Biochemist: The target is a C40 family peptidase, with this sequence: MTTTSSRVTTPTTGTDATRATTPAQAADASDVLAVAAKYVGVPYLYGGTTPTGFDCSGYVKYVYATLGISLPRTADQQMRATTQVPRSQARPGDLVSFVSGGRVYHNGIYAGNGMMYDAPKTGGFVSRRAIWTATVVYTRVSRS

The starting design is a 64-residue minibinder: QRRMSMNELLDRFTARHLRRAAREAGMNVADVKDPDDVRERLLQQYYNEGEDFYRRVLDFYRRL

The two are predicted to dock like this:
């Protein structure tokens, strides 16, 4: 409930029903998934960070940057920069990071119900697909 | 006795050698400045390509 003190003129949040206008509040799960879905079909590109082609963490970074949230470049850095949540509390918009030997080798954006949006690998395209292993860590991007 | 895991193999390289290992294995990492980024890309590429990639990285390691 920050909105009242900084910003626009007189009438404020008042009647605006959709308070989801603050930057931190506007990055809720539905906004994240809407942006994530927008780029379904974009080809995987090794090292890619733009809609001409993404790698896994480039896609995650781009989706959140569109919502005004800056994430670091690599999947491991993204996991370490976000707050781990238990699998039972994972929710759409969280990051899902695939781990081997304590290191992240792939990631995506959790879409709920065991599904994620990700840029999968060379020859593939951004898609919504099932998370194929239980050996993952869920983390939450700060929205405050 | 057993072969190293990819993580164990990658841990054998210094930061400066990681970049060379990637290039010798056929990756273009000219735009990747952070050694941790290079390492993550090597690990990711192993999961994408499998054992042939592992052997290319191992062959480079053996020539050091």
């Amino acid at each position: 409930m920050t909105t009242t003190s900084s910003r626009v003129t007189t009438p404020t949040t008042g009647t605006d029903a959709t308070r989801a206008t603050t930057p931190a509040q506007a990055a809720d799960a539905s906004d994240v998934l809407a942006v994530a879905a927008k780029y379904v079909g974009v080809p995987y590109l090794y090292g890619g960070t733009t809609p001409t082609g993404f790698d896994c963490s480039g896609y995650v970074k781009y989706v959140y940057a569109t919502l005004g949230i800056s994430l670091p470049r690599t999947a491991d850095q993204q996991m370490r920069a976000t707050t781990q949540v238990p699998r039972s509390q994972a929710r759409p918009g969280d990051l899902v990071s695939f781990v081997s030997g304590g290191r992240v080798y792939h990631n995506g954006i959790y879409a709920g119900n065991g599904m994620m949006y990700d840029a999968p690998k060379t020859g593939g395209f951004v898609s919504r697909r099932a998370i194929w292993t239980a050996t993952v860590v869920y983390t939450r991007v700060s929205r405050s | 006795q057993r072969r190293m895991s990819m993580n164990e193999l990658l841990d054998r390289f210094t930061a400066r050698h990681l970049r060379r290992a990637a290039r010798e294995a056929g990756m273009n990492v000219a735009d990747v400045k952070d050694p941790d980024d290079v390492r993550e890309r090597l690990l990711q590429q192993y999961y994408n390509e499998g054992e042939d990639f592992y052997r290319r990285v191992l062959d480079f390691y053996r020539r050091l």

Where do they meet?

Structural biologist: Every structure and every effect on binding discussed here is computed, not measured. The binder's third helix lies across a site formed by the target's aromatic Tyr44, Tyr46, Tyr105 and His106, its charged Asp55, Arg73, Arg103 and Lys121, and the stretch from Thr74 to Gln77. The binder's first helix and a loop add further contacts. Each variant is made from the best design so far, the template, and compared with it.

Biochemist: What does Arg41→Thr do in the binder's third helix?

Structural biologist: It is predicted to weaken binding. The arginine rests against target Tyr46, despite sitting near the like charge of target Arg73. Threonine removes that repulsion but may be a poor fit against the ring. The variant has no reliable placement, so its contacts are unknown.

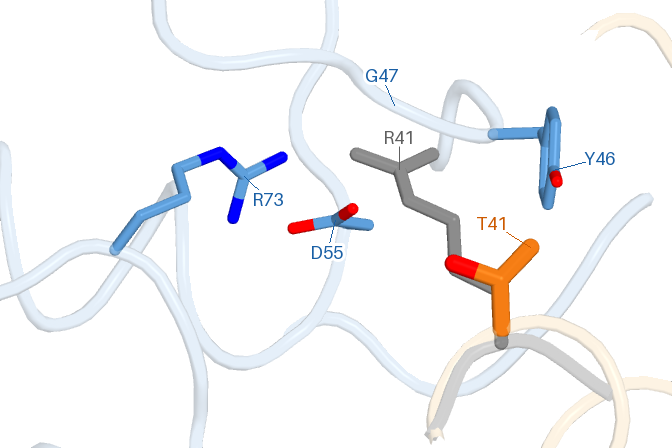
Binder Arg41→Thr near target Tyr46, Asp55 and Arg73, with the old side chain gray, the new one orange and target residues blue. Each close-up shows one of several predicted models, with close polar atoms joined by dashes; a bond that most other predictions lack is treated as absent in the text.

Biochemist: And Asn7→Gln with Gln44→Glu?

Structural biologist: A predicted loss. Binder Asn7, in the first helix, hydrogen-bonds to the backbone of target Ser100, and binder Gln44, in the third, to target Tyr44. Lengthening one and charging the other could disturb either bond, but the modelled complex is too uncertain to say which.

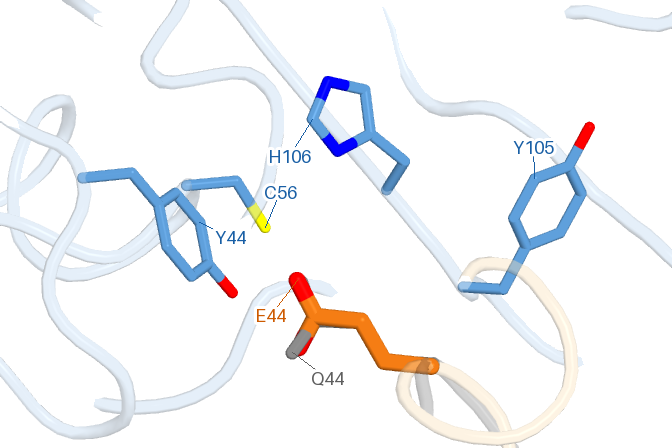
Binder Gln44→Glu with target Tyr44, Tyr105 and His106.

Biochemist: How about Leu43→Met and Asn48→Ala, both in the third helix?

Structural biologist: Together they are predicted to weaken binding. Binder Leu43 nestles against target Arg103 and Tyr105, while binder Asn48 meets target Lys121. Methionine is more flexible and alanine shorter, so either could loosen the fit, though no dependable arrangement emerges.

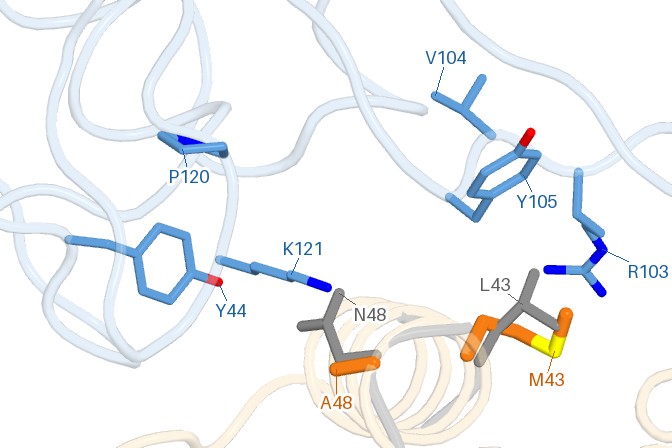
Binder Leu43→Met and Asn48→Ala beside target Arg103, Tyr105 and Lys121.

Biochemist: What comes of Gln44→Ile with Tyr47→Leu?

Structural biologist: That gives a predicted loss. Binder Tyr47, also in the third helix, hydrogen-bonds to target Ser100 and lies against target Tyr105. The aliphatic replacements give up its ring and the side-chain hydrogen bonding at both positions. Where they would sit is unclear, and their effects cannot be separated.

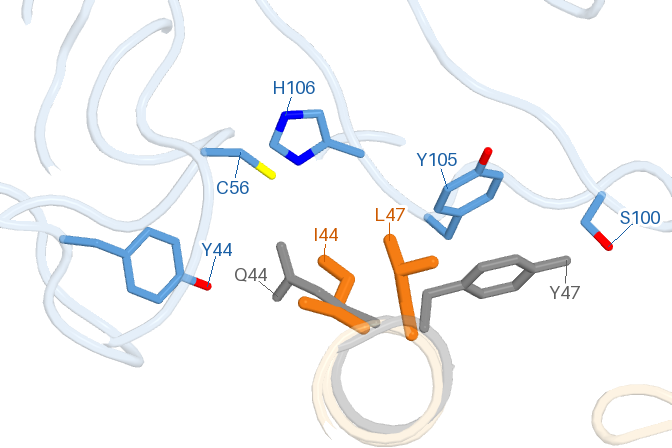
Binder Gln44→Ile and Tyr47→Leu near target Tyr44, Ser100 and Tyr105.

Biochemist: And Met27→Ile with Glu40→Leu?

Structural biologist: Binding is predicted to weaken. Met27, in the binder's loop, touches target Tyr46. Glu40, in its third helix, hydrogen-bonds to target Thr74 and the backbone of Ala75 and Asp76. Leucine cannot accept those bonds, a plausible cost, but the changes come together and the new contacts are unresolved.

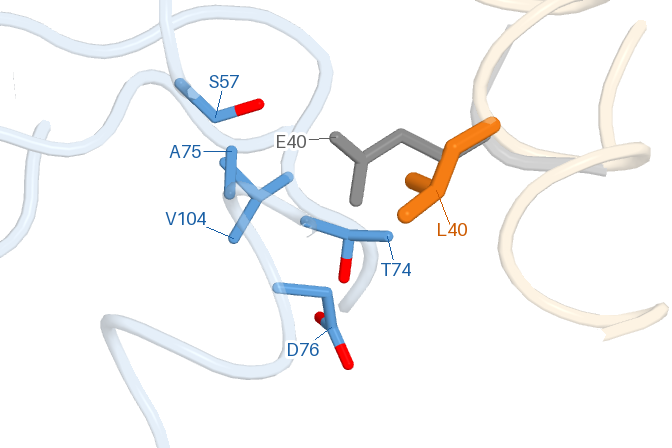
Binder Glu40→Leu beside target Thr74, Ala75 and Asp76.

Biochemist: What about Arg39→Asp with Arg41→Gln?

Structural biologist: The result is a predicted loss, with no trustworthy docking. These third-helix arginines sit near target Arg103 and Arg73 respectively, so charge alone would favor replacing them. Their packing against target Arg103 and Tyr46 may be worth more than these substitutes offer.

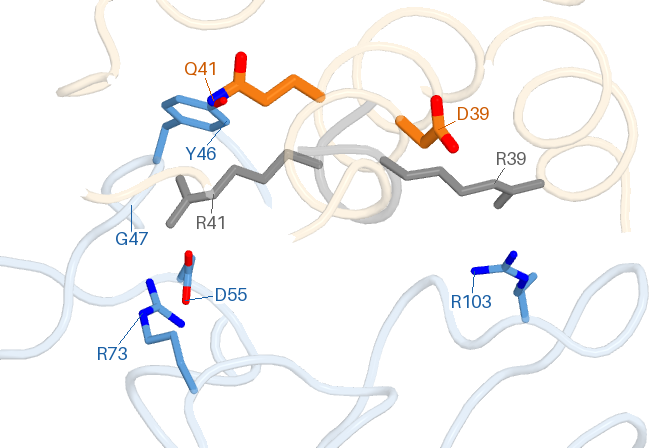
Binder Arg39→Asp and Arg41→Gln with target Tyr46, Arg73 and Arg103.

Biochemist: And Arg41→Asn with Gln44→His?

Structural biologist: A large predicted gain, and this variant becomes the template. Binder Asn41 stays against target Tyr46, sheds the repulsion with target Arg73 and hydrogen-bonds to target Asp55. Binder His44 keeps the bond to target Tyr44 and adds bonds to the target's His106 and Pro120 backbone. Its ring also tucks among target Tyr44, Tyr105, His106 and Lys121.

A flat ring that both donates and accepts hydrogen bonds seems well suited to that pocket, though neither change can take sole credit. Elsewhere, binder Asn7 gains contact with target Arg103, and binder Val32 with target Tyr46. Some contact with target Thr74 is lost, and binder Asp37 now lies near the like charge of target Asp55.

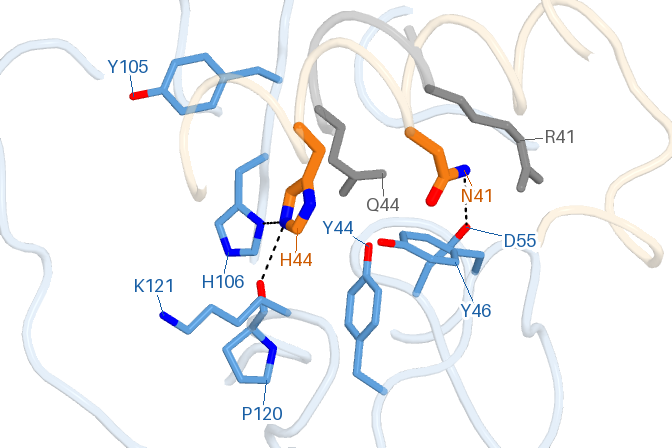
Binder Arg41→Asn and Gln44→His among target Tyr44, Tyr46, Asp55, Tyr105 and His106.

Biochemist: On that template, what do Asp11→Ser and Asn28→Asp do?

Structural biologist: They are predicted to weaken binding greatly, leaving the binder's position uncertain. Its first-helix Asp11 only grazes target Arg103, and its loop residue Asn28 hardly reaches target Tyr46. Such marginal contacts do not explain the result.

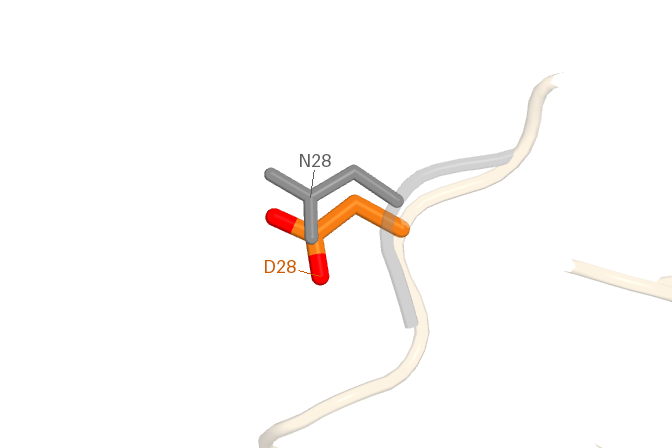
Binder Asn28→Asp, with no target residue close enough to be drawn.

Biochemist: How does Asn28→Tyr with Tyr47→Leu fare?

Structural biologist: It brings a large predicted loss. A bulky ring arrives at the fringe near target Tyr46, while the binder ring against target Ser100 and Tyr105 disappears. Either could be responsible, and there is no reliable complex to distinguish them.

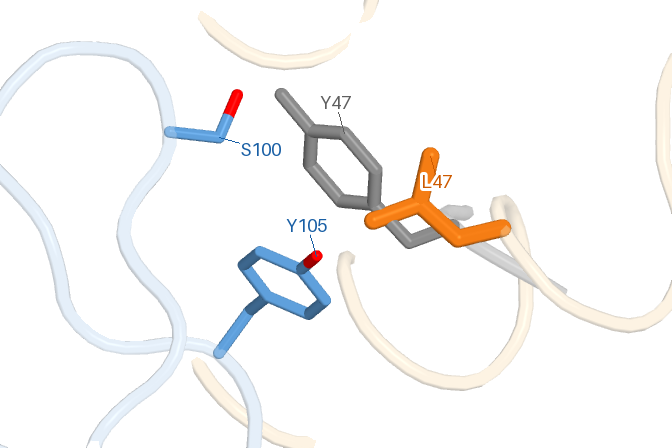
Binder Tyr47→Leu beside target Ser100 and Tyr105.

Biochemist: And Asn41→Leu alone?

Structural biologist: That is predicted to weaken binding sharply. Leucine resembles asparagine in shape but cannot hydrogen-bond to target Asp55. Although the variant cannot be placed with confidence, this single change suggests that the amide matters beyond filling space beside target Tyr46.

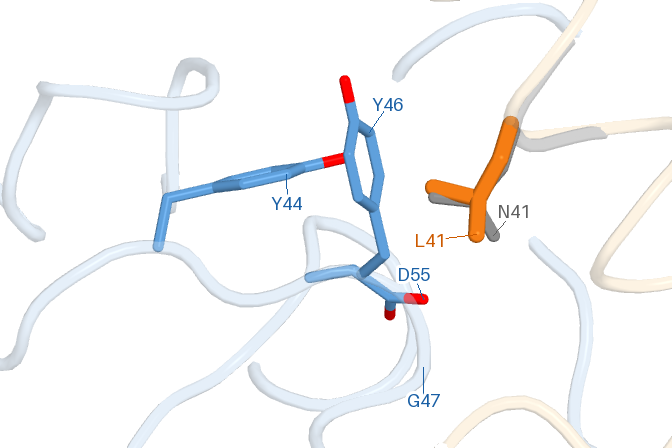
Binder Asn41→Leu near target Tyr44, Tyr46, Gly47 and Asp55.

Biochemist: What about Asp36→His with Asn48→Gln?

Structural biologist: A large predicted loss, with no clear binding geometry. Asp36, in the binder's third helix, merely brushes target Thr74 and Gln77. The longer amide at binder position 48 might fit less well against target Lys121, but the contacts offer little to explain so large an effect.

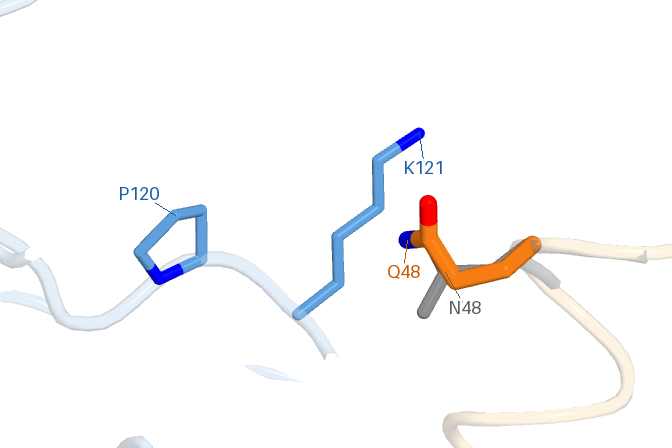
Binder Asn48→Gln beside target Pro120 and Lys121.

Biochemist: And Tyr47→Ala with Asn48→His?

Structural biologist: This pair is predicted to weaken binding greatly. Alanine probably cannot cover target Ser100 and Tyr105 as the tyrosine does, and histidine adds bulk beside target Lys121. Both ideas rest on the template's contacts, since the variant's are undetermined.

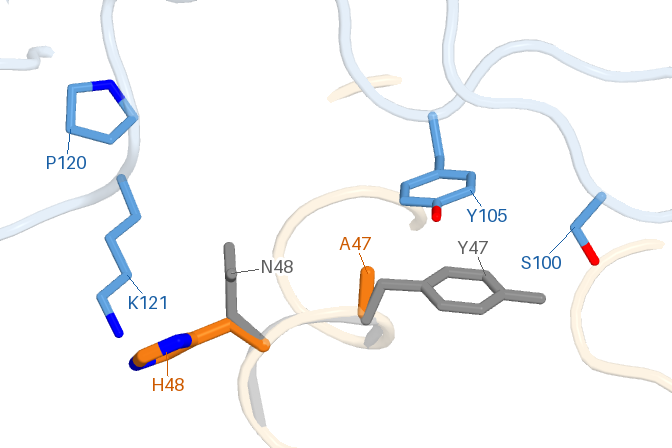
Binder Tyr47→Ala and Asn48→His with target Ser100, Tyr105 and Lys121.

Biochemist: What does Asp36→Phe do by itself?

Structural biologist: It produces a large predicted loss and no settled placement. The binder's aspartate therefore seems to matter despite only skimming target Thr74 and Gln77. It might stabilize the start of its helix, as aspartates often do, or a ring might crowd the site. The contacts do not decide it.

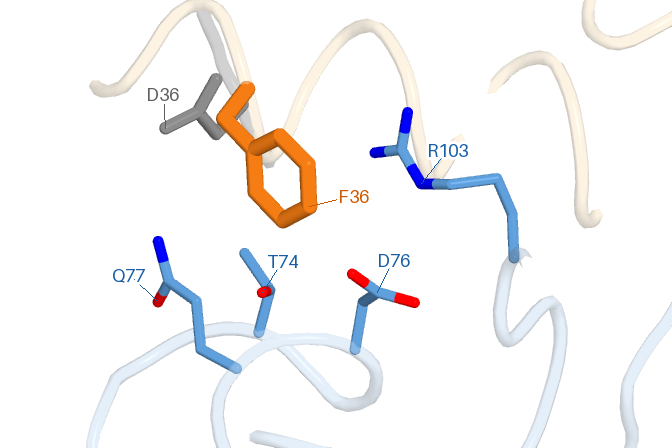
Binder Asp36→Phe near target Thr74, Asp76, Gln77 and Arg103.

Biochemist: How about Arg39→Gln with His44→Met?

Structural biologist: The predicted loss is large. Methionine lacks the ring and polar nitrogens with which binder His44 engages target Tyr44, His106 and Pro120. That is a likely cost, but binder Arg39 and its contact with target Arg103 change too, and the resulting complex is poorly defined.

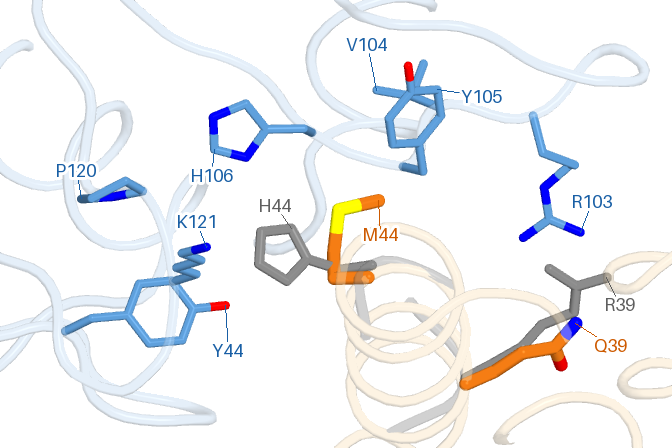
Binder Arg39→Gln and His44→Met among target Tyr44, Arg103, Tyr105 and His106.

Biochemist: And Asp31→His with Tyr47→His?

Structural biologist: They are predicted to strengthen binding, and both join the template. In the binder's loop, Asp31 has no steady partner, whereas His31 leans on target Leu45 and hydrogen-bonds to the backbone of target Tyr46. Binder His47 gives up target Ser100 but keeps a ring against target Tyr105.

Binder Glu40 also gains a bond to target Ser57, while binder Val32 and Arg39 stop packing against target Tyr46 and Arg103 respectively. The new loop contacts may outweigh what is lost, though neither change is isolated.

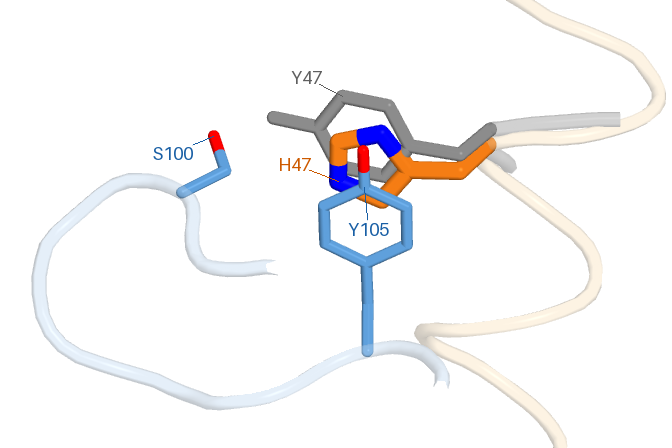
Binder Tyr47→His beside target Ser100 and Tyr105.

Biochemist: What happens with Glu40→Pro?

Structural biologist: Binding is predicted to weaken greatly. Proline still touches target Thr74 but loses the glutamate's bonds to target Ser57 and the Ala75 and Asp76 backbone. It may also distort the helix. New contacts from binder Val32 to target Tyr46 and binder Asn41 to target Tyr44 apparently cannot compensate.

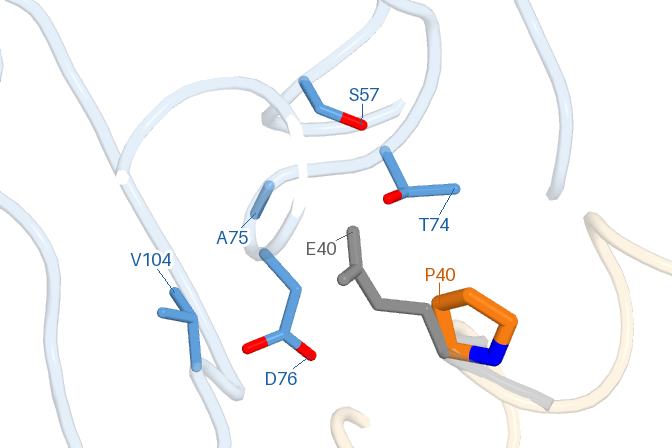
Binder Glu40→Pro with target Ser57, Thr74, Ala75 and Asp76.

Biochemist: And Asp37→Val, in the same helix?

Structural biologist: A predicted gain, so valine enters the template. The binder's aspartate forms a salt bridge with target Arg73 but sits near the negative target Asp55. Valine keeps the packing against that arginine without the charge, suggesting that the salt bridge does not repay the cost of an acid here.

Binder Val32 regains target Tyr46, and binder Asn41 adds a bond to the backbone of target Gly47. Binder Glu40, however, now lies near target Asp55 and loses its bond to the backbone of target Asp76.

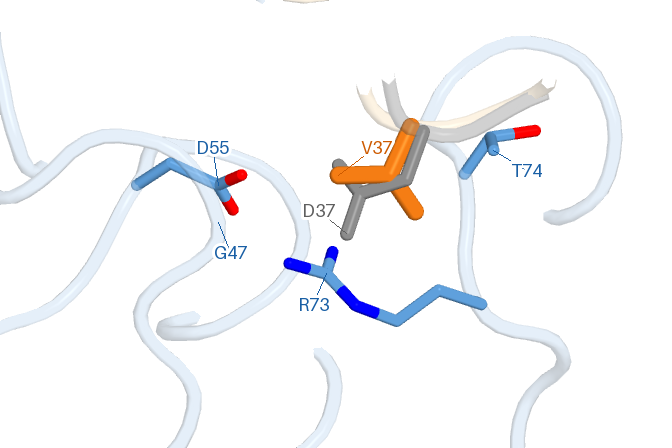
Binder Asp37→Val near target Asp55, Arg73 and Thr74.

Biochemist: What about Val37→Leu?

Structural biologist: It is predicted to weaken binding. Leucine reaches target Thr74 as well as Arg73, but its neighbors' contacts shift. Binder Val32 leaves target Gly47, and binder Glu40 trades target Ser57 for the Asp76 backbone while moving away from target Asp55. Binder His47 gains a bond to target Ser100. The larger side chain may nudge the binder out of position, though these mixed effects give no clear explanation.

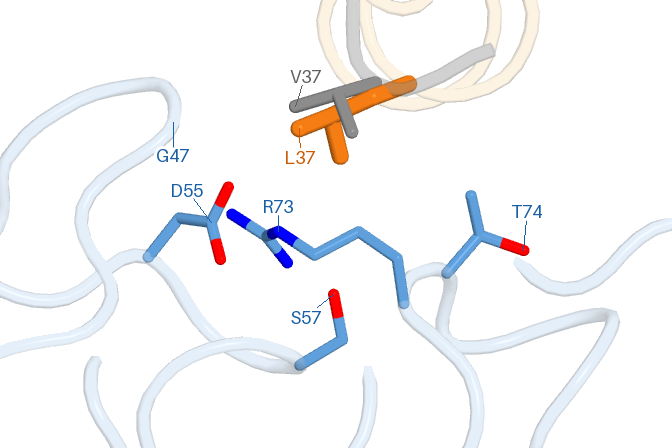
Binder Val37→Leu with target Gly47, Ser57, Arg73 and Thr74.

Biochemist: Which design comes out best overall?

Structural biologist: The one carrying Asp31→His, Asp37→Val, Arg41→Asn, Gln44→His and Tyr47→His. It shows a large predicted gain over the start, with a confidently modelled interface. Its sequence is: QRRMSMNELLDRFTARHLRRAAREAGMNVAHVKDPDVVRENLLHQYHNEGEDFYRRVLDFYRRL

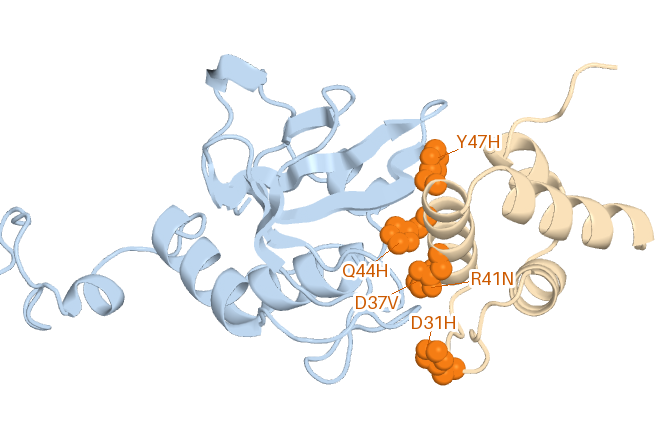
The whole final complex, with the target pale blue, the binder pale orange and side chains that differ from the start as orange spheres.

Biochemist: So what does this target want from a binder?

Structural biologist: The predictions favor a helix with well-fitted polar side chains at its center. Binder His44 supplies a hydrogen-bonding ring among target Tyr44, Tyr105 and His106. Binder Asn41 offers a short amide to target Asp55 and Gly47, and binder Glu40 reaches target Ser57 and the Ala75 backbone.

Around that core, they favor a compact, uncharged valine at binder position 37 against target Arg73, and a ring at position 47 against target Tyr105, though that position never changes alone. The binder's Met27, Val29 and Val32 gather around target Tyr46, with binder His31 bonding to its backbone. Binder Leu43 and Asn48 remain against target Tyr105 and Lys121.

The predictions argue against threonine or leucine at binder position 41, proline at 40, leucine at 37 and phenylalanine at 36. Paired changes also count against aliphatic replacements at 44 and 47. Removing a like charge does not guarantee a predicted gain, and a residue that scarcely meets the target is not necessarily free to change.